# An antibody Fv against a Dyadobacter response regulator

We start with an antibody Fv that sits against helices and loops of its target, a response regulator transcription factor from Dyadobacter. Every structure and shift in binding here comes from computation, not experiment.

The target: MLDNYKTSKKRDLLTPRQNEIARYLIQGLCTSFIAEKTGLHISTISTFKSAIFQKLGIDNVLKLKQILEADEN

The starting design: VH: QVQLVQSGAEVKKPGSSVKVSCKASGDSLYDYLVSWVRQAPGQGLEWMGGIAQMADFTNYAPKFQDTVTITADKSTNTVYMEMRSLRSEDTAVYYCASGNLKSSDIGGFDPWGQGTLVTVSS VL: QSALTQPASVSGSPGQSITISCTGTSSNIGDSKYVSWYQQHPGKAPKLMIFDVSKRPSGVSNRFSGSKSGNTASLTISGLQVEDEADYYCSSANESLTKVVFGGGTKLTVL

Co-folded model of the target and the binder:
């Protein structure tokens, strides 16, 4: 994904499923609860986390929270 | 359930590219992690990279990051591995292997494709 | 040298038990939940025998068991049979299952 996007909101880089997982992550929900709620394996939640972090150029949930809360404005 | 069938053997010259396909039946690969693993003659297994379509994620082993591209086509239920700038040491059997992202019984690769022999020689 | 160390070969007689070791580090074996074992007969694709350290897929004989202690994972085959003669590979994956390493393989000979 090396497109020359001009985007005003970083959450627009995420697929709808990635956005859903990202919102659970910033709420502090544990990985097992997210897995159960989404019907995915626990390791799959970790895969989504890696994908989200790679797209946004971040390395922790606190930075994810900052990005998503800024975009909500 | 899911069954993986790979494209046929290929003979390539050094410096060329190869694109191997891995087509699934019985279930959608969208719900699967698909990895590519190669095995040179008389050697062990070497992980190259993988794709998780559901997560929009592709990852490569560092050794292959500059020469391998893994892609997917959801409409044909097929994953591809393309390797560029082939060298004679890239002669190997190339396997696709899958793990179900939604199942409680994932944790390893099952099933595997039958393998695709790629021979690189002048 | 591969990231996971296996003996090059192991042998046993029919009916015996044998164990194949797979030694790594705390990060790839000690703390990993995602250790797998594969059986490969000549000319065939690998077959999953053990996943998540000690679980067996449907259709795999209960003669195959997996365990882990410290930074060493082990595959134990009890009641050894001639058809168990094959190459065996351990594997470790990261938490997201998107980075995978294999051991160098062990040739099991049944005498």
């Amino acid at each position: 994904m090396l497109d020359n996007y001009k985007t005003s909101k970083k959450r627009d880089l995420l697929t709808p499923r990635q956005n859903e997982i990202a919102r659970y992550l910033i709420q502090g929900l544990c990985t097992s609860f997210i897995a159960e709620k989404t019907g995915l394996h626990i390791s799959t939640i970790s895969t989504f986390k890696s994908a989200i972090f790679q797209k946004l150029g971040i390395d922790n949930v606190l930075k994810l929270k900052q990005i998503l809360e800024a975009d909500e404005n | 359930q899911v069954q993986l069938v790979q494209s046929g053997a290929e003979v390539k010259k050094p410096g060329s590219s190869v694109k191997v396909s891995c087509k699934a039946s019985g279930d959608s690969l969208y719900d699967y992690l698909v990895s590519w693993v190669r095995q040179a003659p008389g050697q062990g297994l070497e992980w190259m990279g993988g794709i998780a379509q559901m997560a929009d994620f592709t990852n490569y082993a560092p050794k292959f990051q500059d020469t391998v591209t893994i892609t997917a086509d959801k409409s044909t239920n097929t994953v591809y591995m393309e390797m560029r700038s082939l060298r004679s040491e890239d002669t190997a059997v190339y396997y696709c292997a899958s793990g179900n992202l939604k199942s409680s019984d994932i944790g390893g690769f099952d099933p595997w494709g039958q393998g695709t022999l790629v021979t690189v020689s002048s | 040298q591969s990231a996971l160390t296996q003996p090059a070969s192991v042998s046993g007689s029919p009916g015996q038990s044998i164990t194949i070791s797979c030694t790594g580090t705390s990060s790839n074996i000690g703390d990993s939940k995602y250790v797998s074992w594969y059986q490969q007969h000549p000319g065939k694709a690998p077959k999953l025998m053990i996943f998540d350290v000690s679980k067996r897929p449907s259709g795999v004989s209960n003669r195959f068991s997996g365990s882990k202690s410290g930074n060493t994972a082990s595959l134990t085959i009890s009641g050894l049979q001639v058809e168990d003669e094959a190459d065996y590979y351990c594997s470790s994956a990261n938490e997201s299952l998107t980075k995978v390493v294999f051991g160098g393989g062990t040739k099991l000979t049944v005498l």

Binder residues carry H: or L: for the heavy or light chain, each numbered sequentially; target residues have no prefix.

In CDR-H2, H:Met54 lies against Leu40 and Phe48, and the H:Ala55 backbone hydrogen-bonds to Gln18. H:Asp56 forms a salt bridge with Lys55, while H:Phe57 covers Ser50, Ala51 and Gln54. From CDR-H3, H:Leu101 meets His41 and Thr44, and H:Ile106 touches His41. The light chain reaches Ser43, Ser46 and Thr47.

We compare each step with the working design, the best so far, and keep only improvements.

## Step 1: H:Leu101Thr

H:Leu101Thr is predicted to bind worse. Threonine keeps the Thr44 contacts and adds Ser43, but loses leucine's backbone-to-backbone hydrogen bond with His41. That pairing may matter more than the added contact.

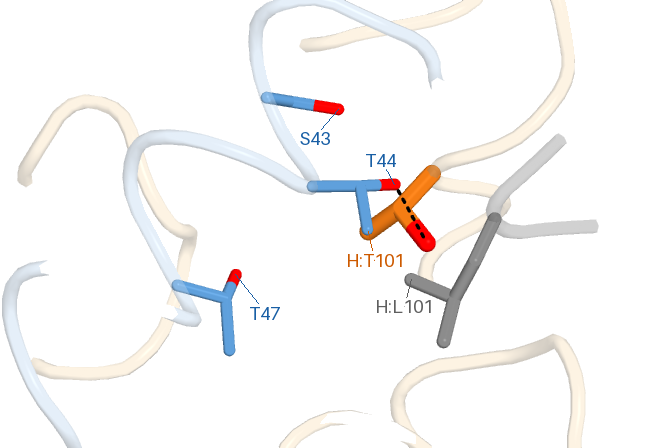
H:Leu101Thr beside Ser43, Thr44 and Thr47, with the old side chain gray, the new one orange and target residues blue. Only one of the repeated predictions is pictured each time, with dashes for its possible hydrogen bonds; the text follows the consensus of the predictions, so the two can differ.

## Step 2: L:Leu97Phe

L:Leu97Phe brings a predicted gain, and we keep it. Leucine rests against Ser43, whereas phenylalanine has no lasting target contact. Meanwhile H:Phe57 reaches Thr47 and L:Glu95 reaches Ser43, so the benefit may be indirect, through how the loops settle.

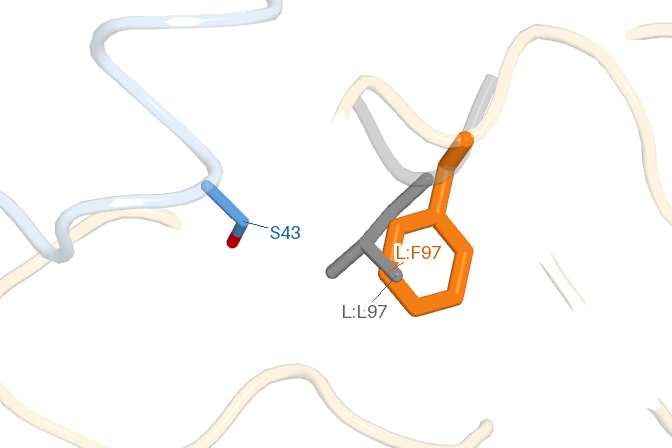
L:Leu97Phe near Ser43.

## Step 3: H:Lys102Val

With H:Lys102Val, predicted binding is about the same, so lysine stays. Both residues only graze Gly39, Leu40 and His41, which may be why removing the charge matters little.

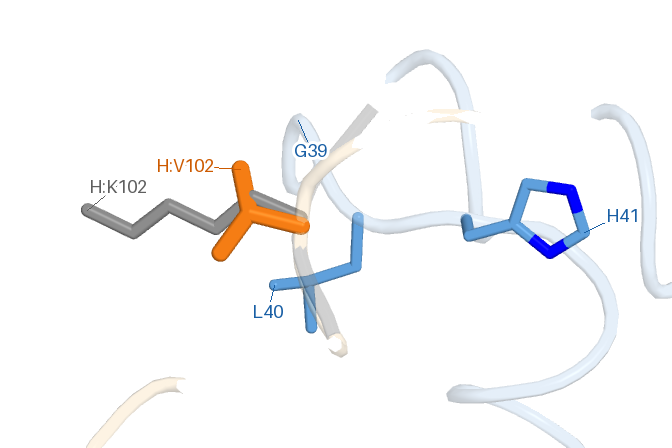
H:Lys102Val beside Gly39, Leu40 and His41.

## Step 4: H:Asp56Phe + H:Phe57Ile

H:Asp56Phe + H:Phe57Ile is expected to hurt badly. In the working design, aspartate touches Thr15 and pairs with Lys55, while phenylalanine lies along the helix from Thr47 to Gln54. The variant cannot be placed reliably, so losing the charge and losing the H:Phe57 ring are only possible causes.

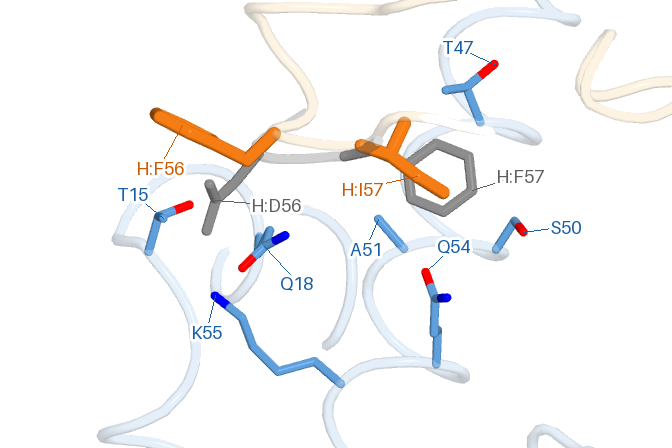
H:Asp56Phe + H:Phe57Ile with Thr15, Thr47, Ala51 and Lys55.

## Step 5: H:Ala55Val + H:Phe57Trp

For H:Ala55Val + H:Phe57Trp, we see a large predicted loss. Valine retains the Gln18 bond and Phe48 contact and adds Thr47. Tryptophan keeps only Ala51, giving up Thr47, Ser50 and Gln54. The bigger ring may fit this helix poorly, though either substitution could be responsible.

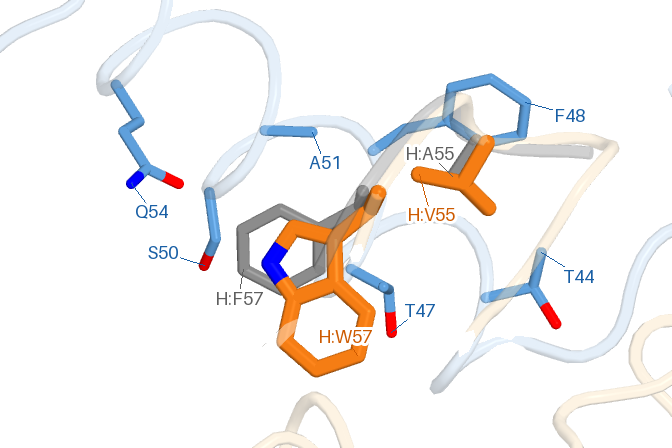
H:Ala55Val + H:Phe57Trp with Thr47, Phe48, Ser50, Ala51 and Gln54.

## Step 6: H:Asp56Tyr + H:Ser103Gly

H:Asp56Tyr + H:Ser103Gly is predicted to diminish binding sharply. It removes the carboxylate that pairs with Lys55 and the serine hydroxyl that bonds to the Gly39 backbone. No trustworthy placement emerges. As in step 4, we can suspect the salt bridge but cannot isolate it.

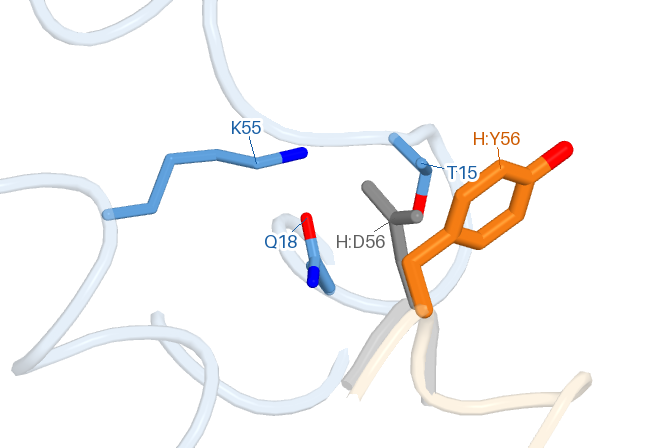
H:Asp56Tyr near Thr15, Gln18 and Lys55.

## Step 7: H:Leu101Tyr + L:Tyr34Thr

The design with H:Leu101Tyr + L:Tyr34Thr is predicted to bind far worse. H:Tyr101 holds Thr44 but loses the backbone pairing with His41, and the short L:Thr34 gives up tyrosine's contact with Ser43. Both losses may contribute.

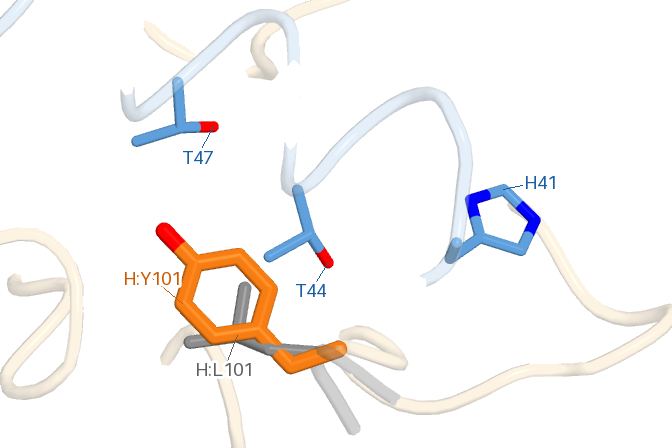
H:Leu101Tyr beside His41, Thr44 and Thr47.

## Step 8: H:Leu101Gln + H:Ser103Val

H:Leu101Gln + H:Ser103Val is expected to hurt. Glutamine stays on Thr44 but, like the other replacements for this leucine, loses the His41 backbone bond. Valine leans on Gly39 and Leu40 without serine's hydrogen bonds to Gly39. The new packing apparently does not compensate.

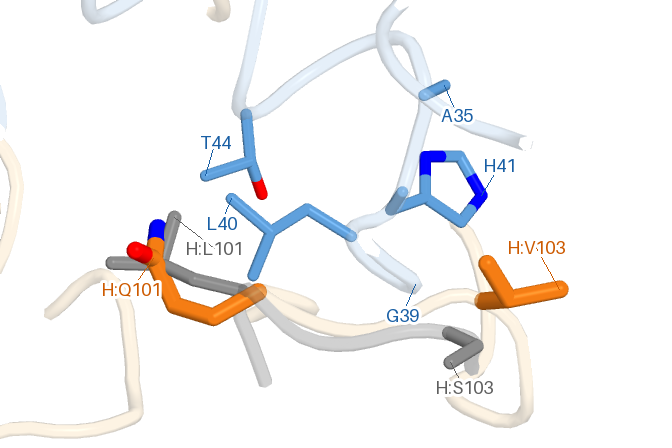
H:Leu101Gln + H:Ser103Val with Gly39, Leu40, His41 and Thr44.

## Step 9: H:Asp105Gly

H:Asp105Gly is predicted to boost binding and joins the working design. Neither residue does more than brush the target, but the surroundings change. The H:Ile106 backbone now bonds to Ser43, L:Tyr34 meets His41, and L:Asp52 hydrogen-bonds to His41. In exchange, L:Glu95 leaves Ser43, and L:Ser96 loses its Ser46 contact and Thr47 bond. Glycine's small size, flexibility or lack of charge may allow this seating.

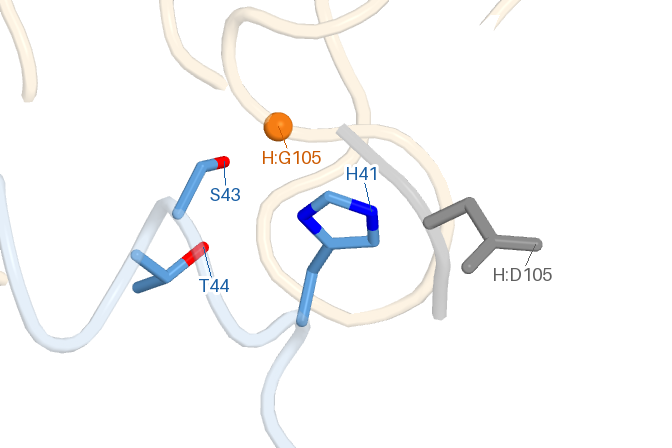
H:Asp105Gly near His41, Ser43 and Thr44, with the old binder laid onto the new pose.

## Step 10: H:Met54Val

A large predicted loss follows H:Met54Val. Methionine spans Leu40 and Phe48; valine reaches only Phe48, and H:Asp56 also loses Thr15. This hydrophobic patch seems to need a long, flexible side chain.

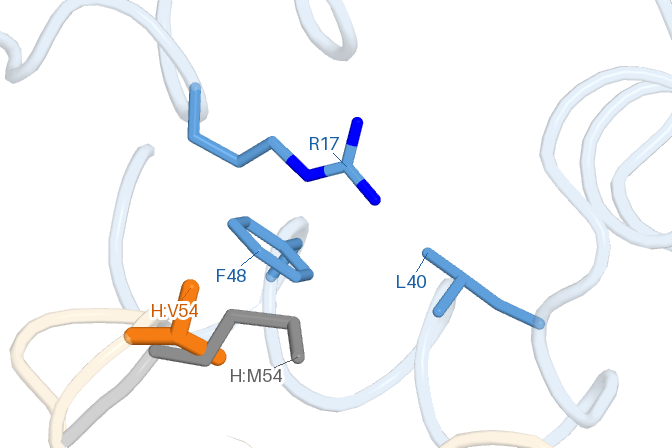
H:Met54Val beside Arg17, Leu40 and Phe48.

## Step 11: L:Tyr34Trp

L:Tyr34Trp leaves predicted binding essentially unchanged, and tyrosine stays. Both rings lie against His41, Ile42 and Ser43, suggesting that either aromatic face serves.

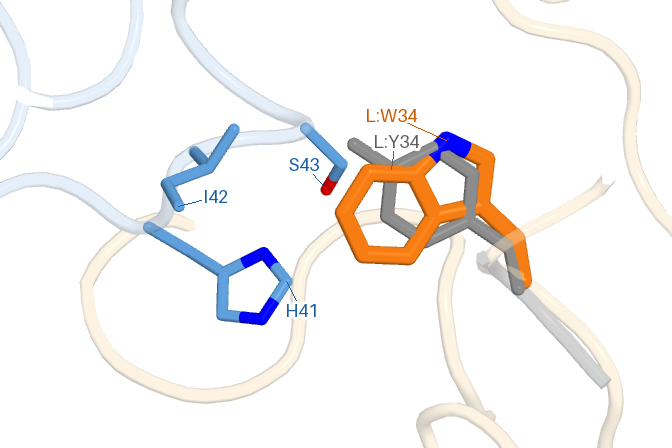
L:Tyr34Trp with His41, Ile42 and Ser43.

## Step 12: H:Gly105Glu

H:Gly105Glu is predicted to diminish binding. Glutamate itself only skims His41, but the bonds from H:Ile106 to Ser43 and L:Asp52 to His41 disappear as L:Ser96 re-engages. This largely reverses step 9, suggesting that an acidic side chain here disfavors the seating that glycine allows.

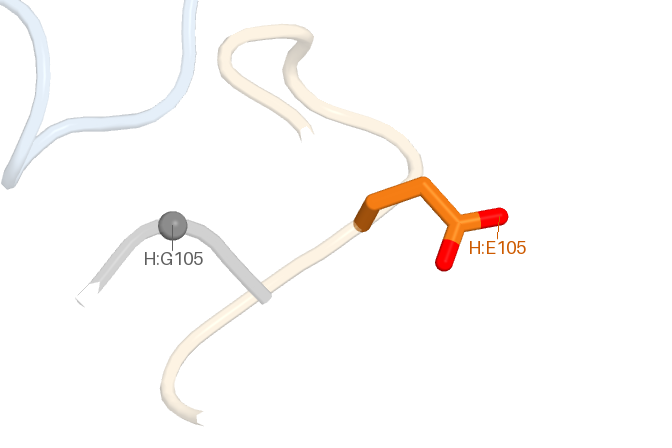
H:Gly105Glu, with the old binder laid onto the new pose and no target residue near enough to draw.

## Step 13: H:Ser103Arg + H:Ile106Phe

H:Ser103Arg + H:Ile106Phe makes little predicted difference and is not kept. Where serine now only grazes His41, arginine reaches Glu36, Gly39 and Leu40 and pairs backbones with Gly39. Phenylalanine, however, gives up isoleucine's hold on Ser43, and His41 changes partners. Gains and losses may cancel.

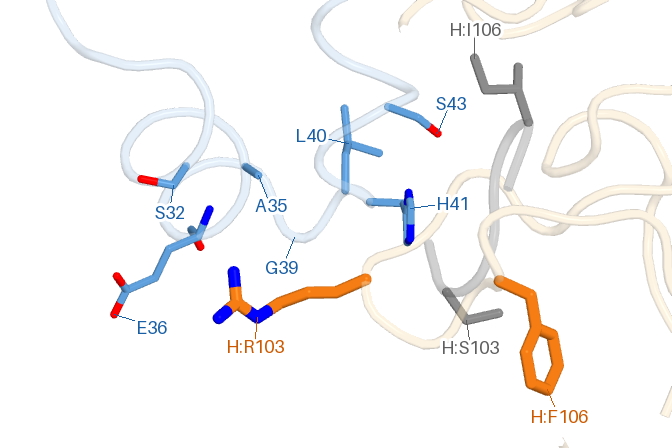
H:Ser103Arg + H:Ile106Phe with Glu36, Gly39, Leu40, His41 and Ser43.

## Step 14: H:Met54Val + L:Tyr34Leu

H:Met54Val + L:Tyr34Leu is predicted to bind much worse. Valine again misses Leu40, and leucine loses the ring's steady contacts with His41, Ile42 and Ser43. Since valine alone brings a large predicted loss, leucine's share is unclear.

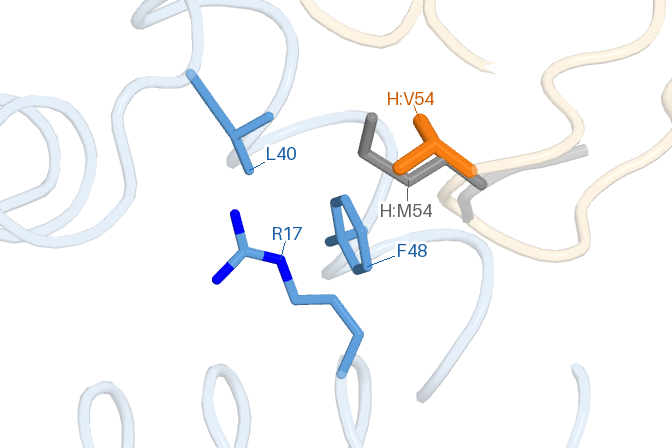
H:Met54Val near Arg17, Leu40 and Phe48.

## Step 15: L:Asp52Gln

L:Asp52Gln gives a predicted loss. Aspartate's hydrogen bond to His41 becomes a glancing contact, and H:Ile106 no longer nestles against Ser43. A short carboxylate probably suits this histidine better than a longer, neutral amide.

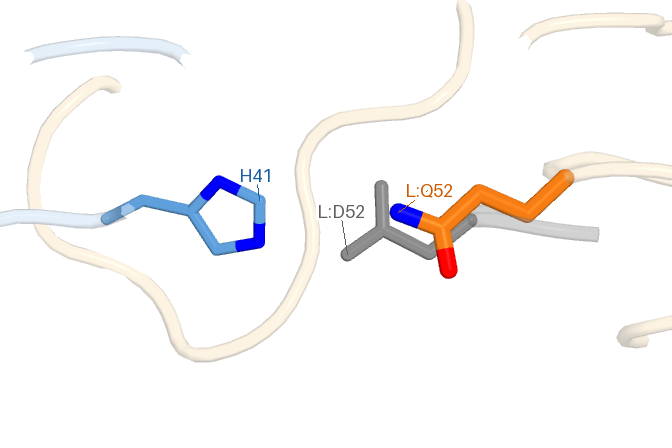
L:Asp52Gln beside His41.

## Step 16: L:Glu95Tyr

We expect L:Glu95Tyr to hurt. Glutamate hydrogen-bonds to Ser46, while tyrosine merely rests against it and bonds to Thr31 instead. The Ser46 bond may be the more valuable, though the contacts alone do not settle this.

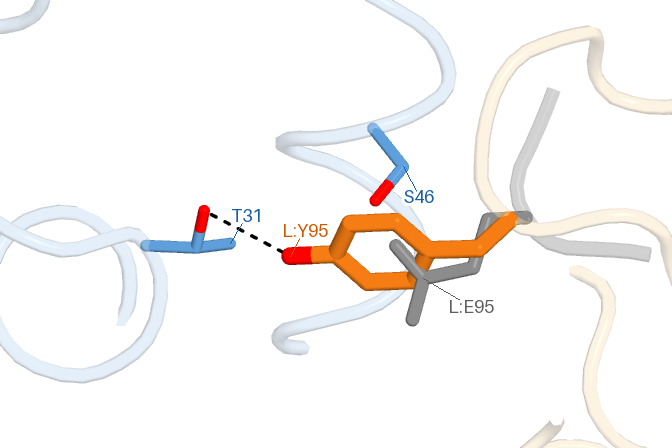
L:Glu95Tyr with Thr31 and Ser46.

## Step 17: H:Ala55Trp + L:Tyr34Gln

With H:Ala55Trp + L:Tyr34Gln, the predicted loss is large. Tryptophan keeps Gln18 and Phe48 and adds Thr44 and Thr47, while glutamine holds Ser43 but loses His41 and Ile42. H:Phe57 also leaves Ser50, and H:Ser104 loses its bond to His41. Crowding in CDR-H2, the missing light-chain ring, or both could be responsible.

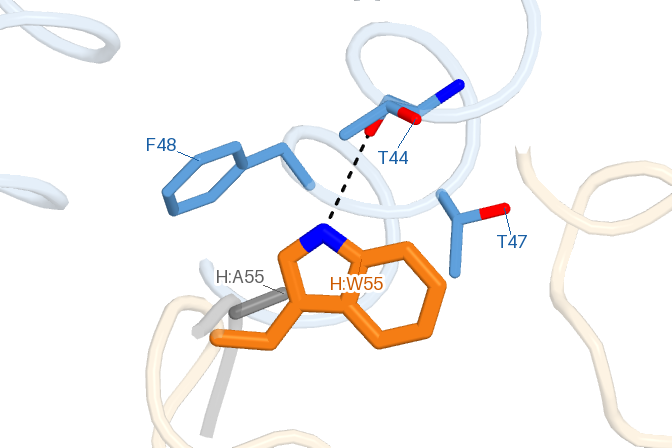
H:Ala55Trp beside Thr44, Thr47 and Phe48.

## Step 18: H:Thr58Leu + H:Ser103Ile

H:Thr58Leu + H:Ser103Ile is expected to help, and both are kept. Before and after, the first position only brushes Gln54 and the second His41. Both become more hydrophobic, but the contacts do not explain the gain, and neither substitution can take the credit alone.

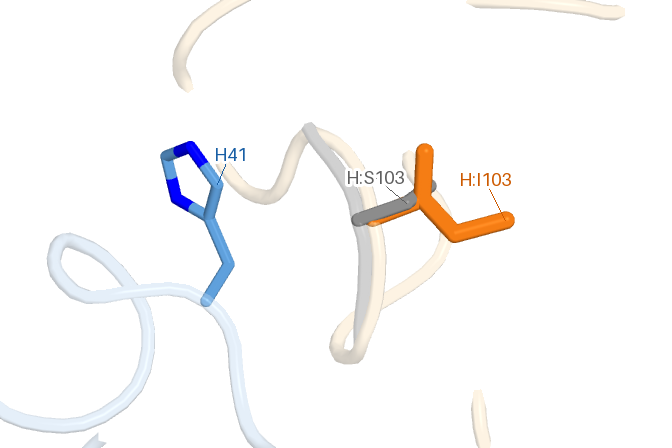
H:Ser103Ile near His41.

## L:Leu97Phe + H:Asp105Gly + H:Thr58Leu + H:Ser103Ile

The best design overall carries these four substitutions. Its interface is modelled with confidence, and it is predicted to bind far better than the start.

Its sequence: VH: QVQLVQSGAEVKKPGSSVKVSCKASGDSLYDYLVSWVRQAPGQGLEWMGGIAQMADFLNYAPKFQDTVTITADKSTNTVYMEMRSLRSEDTAVYYCASGNLKISGIGGFDPWGQGTLVTVSS VL: QSALTQPASVSGSPGQSITISCTGTSSNIGDSKYVSWYQQHPGKAPKLMIFDVSKRPSGVSNRFSGSKSGNTASLTISGLQVEDEADYYCSSANESFTKVVFGGGTKLTVL

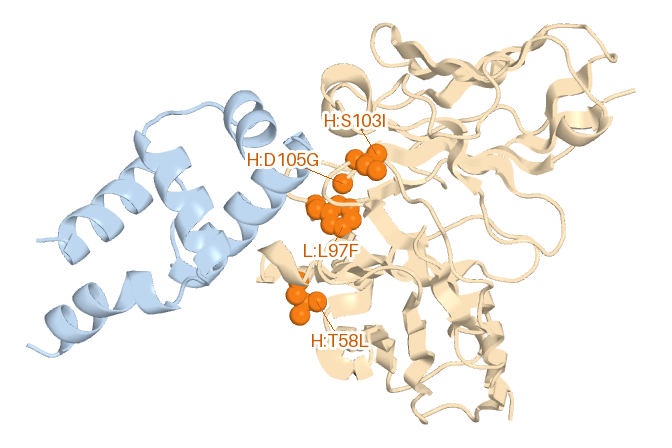
The whole final complex, with the target pale blue, the binder pale orange and side chains that differ from the start as orange spheres.

So what does this target want? In CDR-H2, the predictions favor the original residues: a long hydrophobic H:Met54 across Leu40 and Phe48, a small H:Ala55 by Gln18, an acidic H:Asp56 facing Lys55, and H:Phe57 along the helix. Of these, only the methionine is tested alone.

Around His41 and Ser43, they favor H:Leu101 with its backbone pairing, and glycine at H:105, flanked by backbone bonds from H:Ser104 and H:Ile106. From the light chain they favor an aromatic ring at L:34 and acidic hydrogen-bond partners, L:Asp52 for His41 and L:Glu95 for Ser46.

They argue against shortening H:Met54, putting an acid at H:105 or, less certainly, adding bulk from H:55 to H:57. The predicted gains all come from positions with little direct contact, so the approach they favor is to preserve the central side chains and vary their neighbors.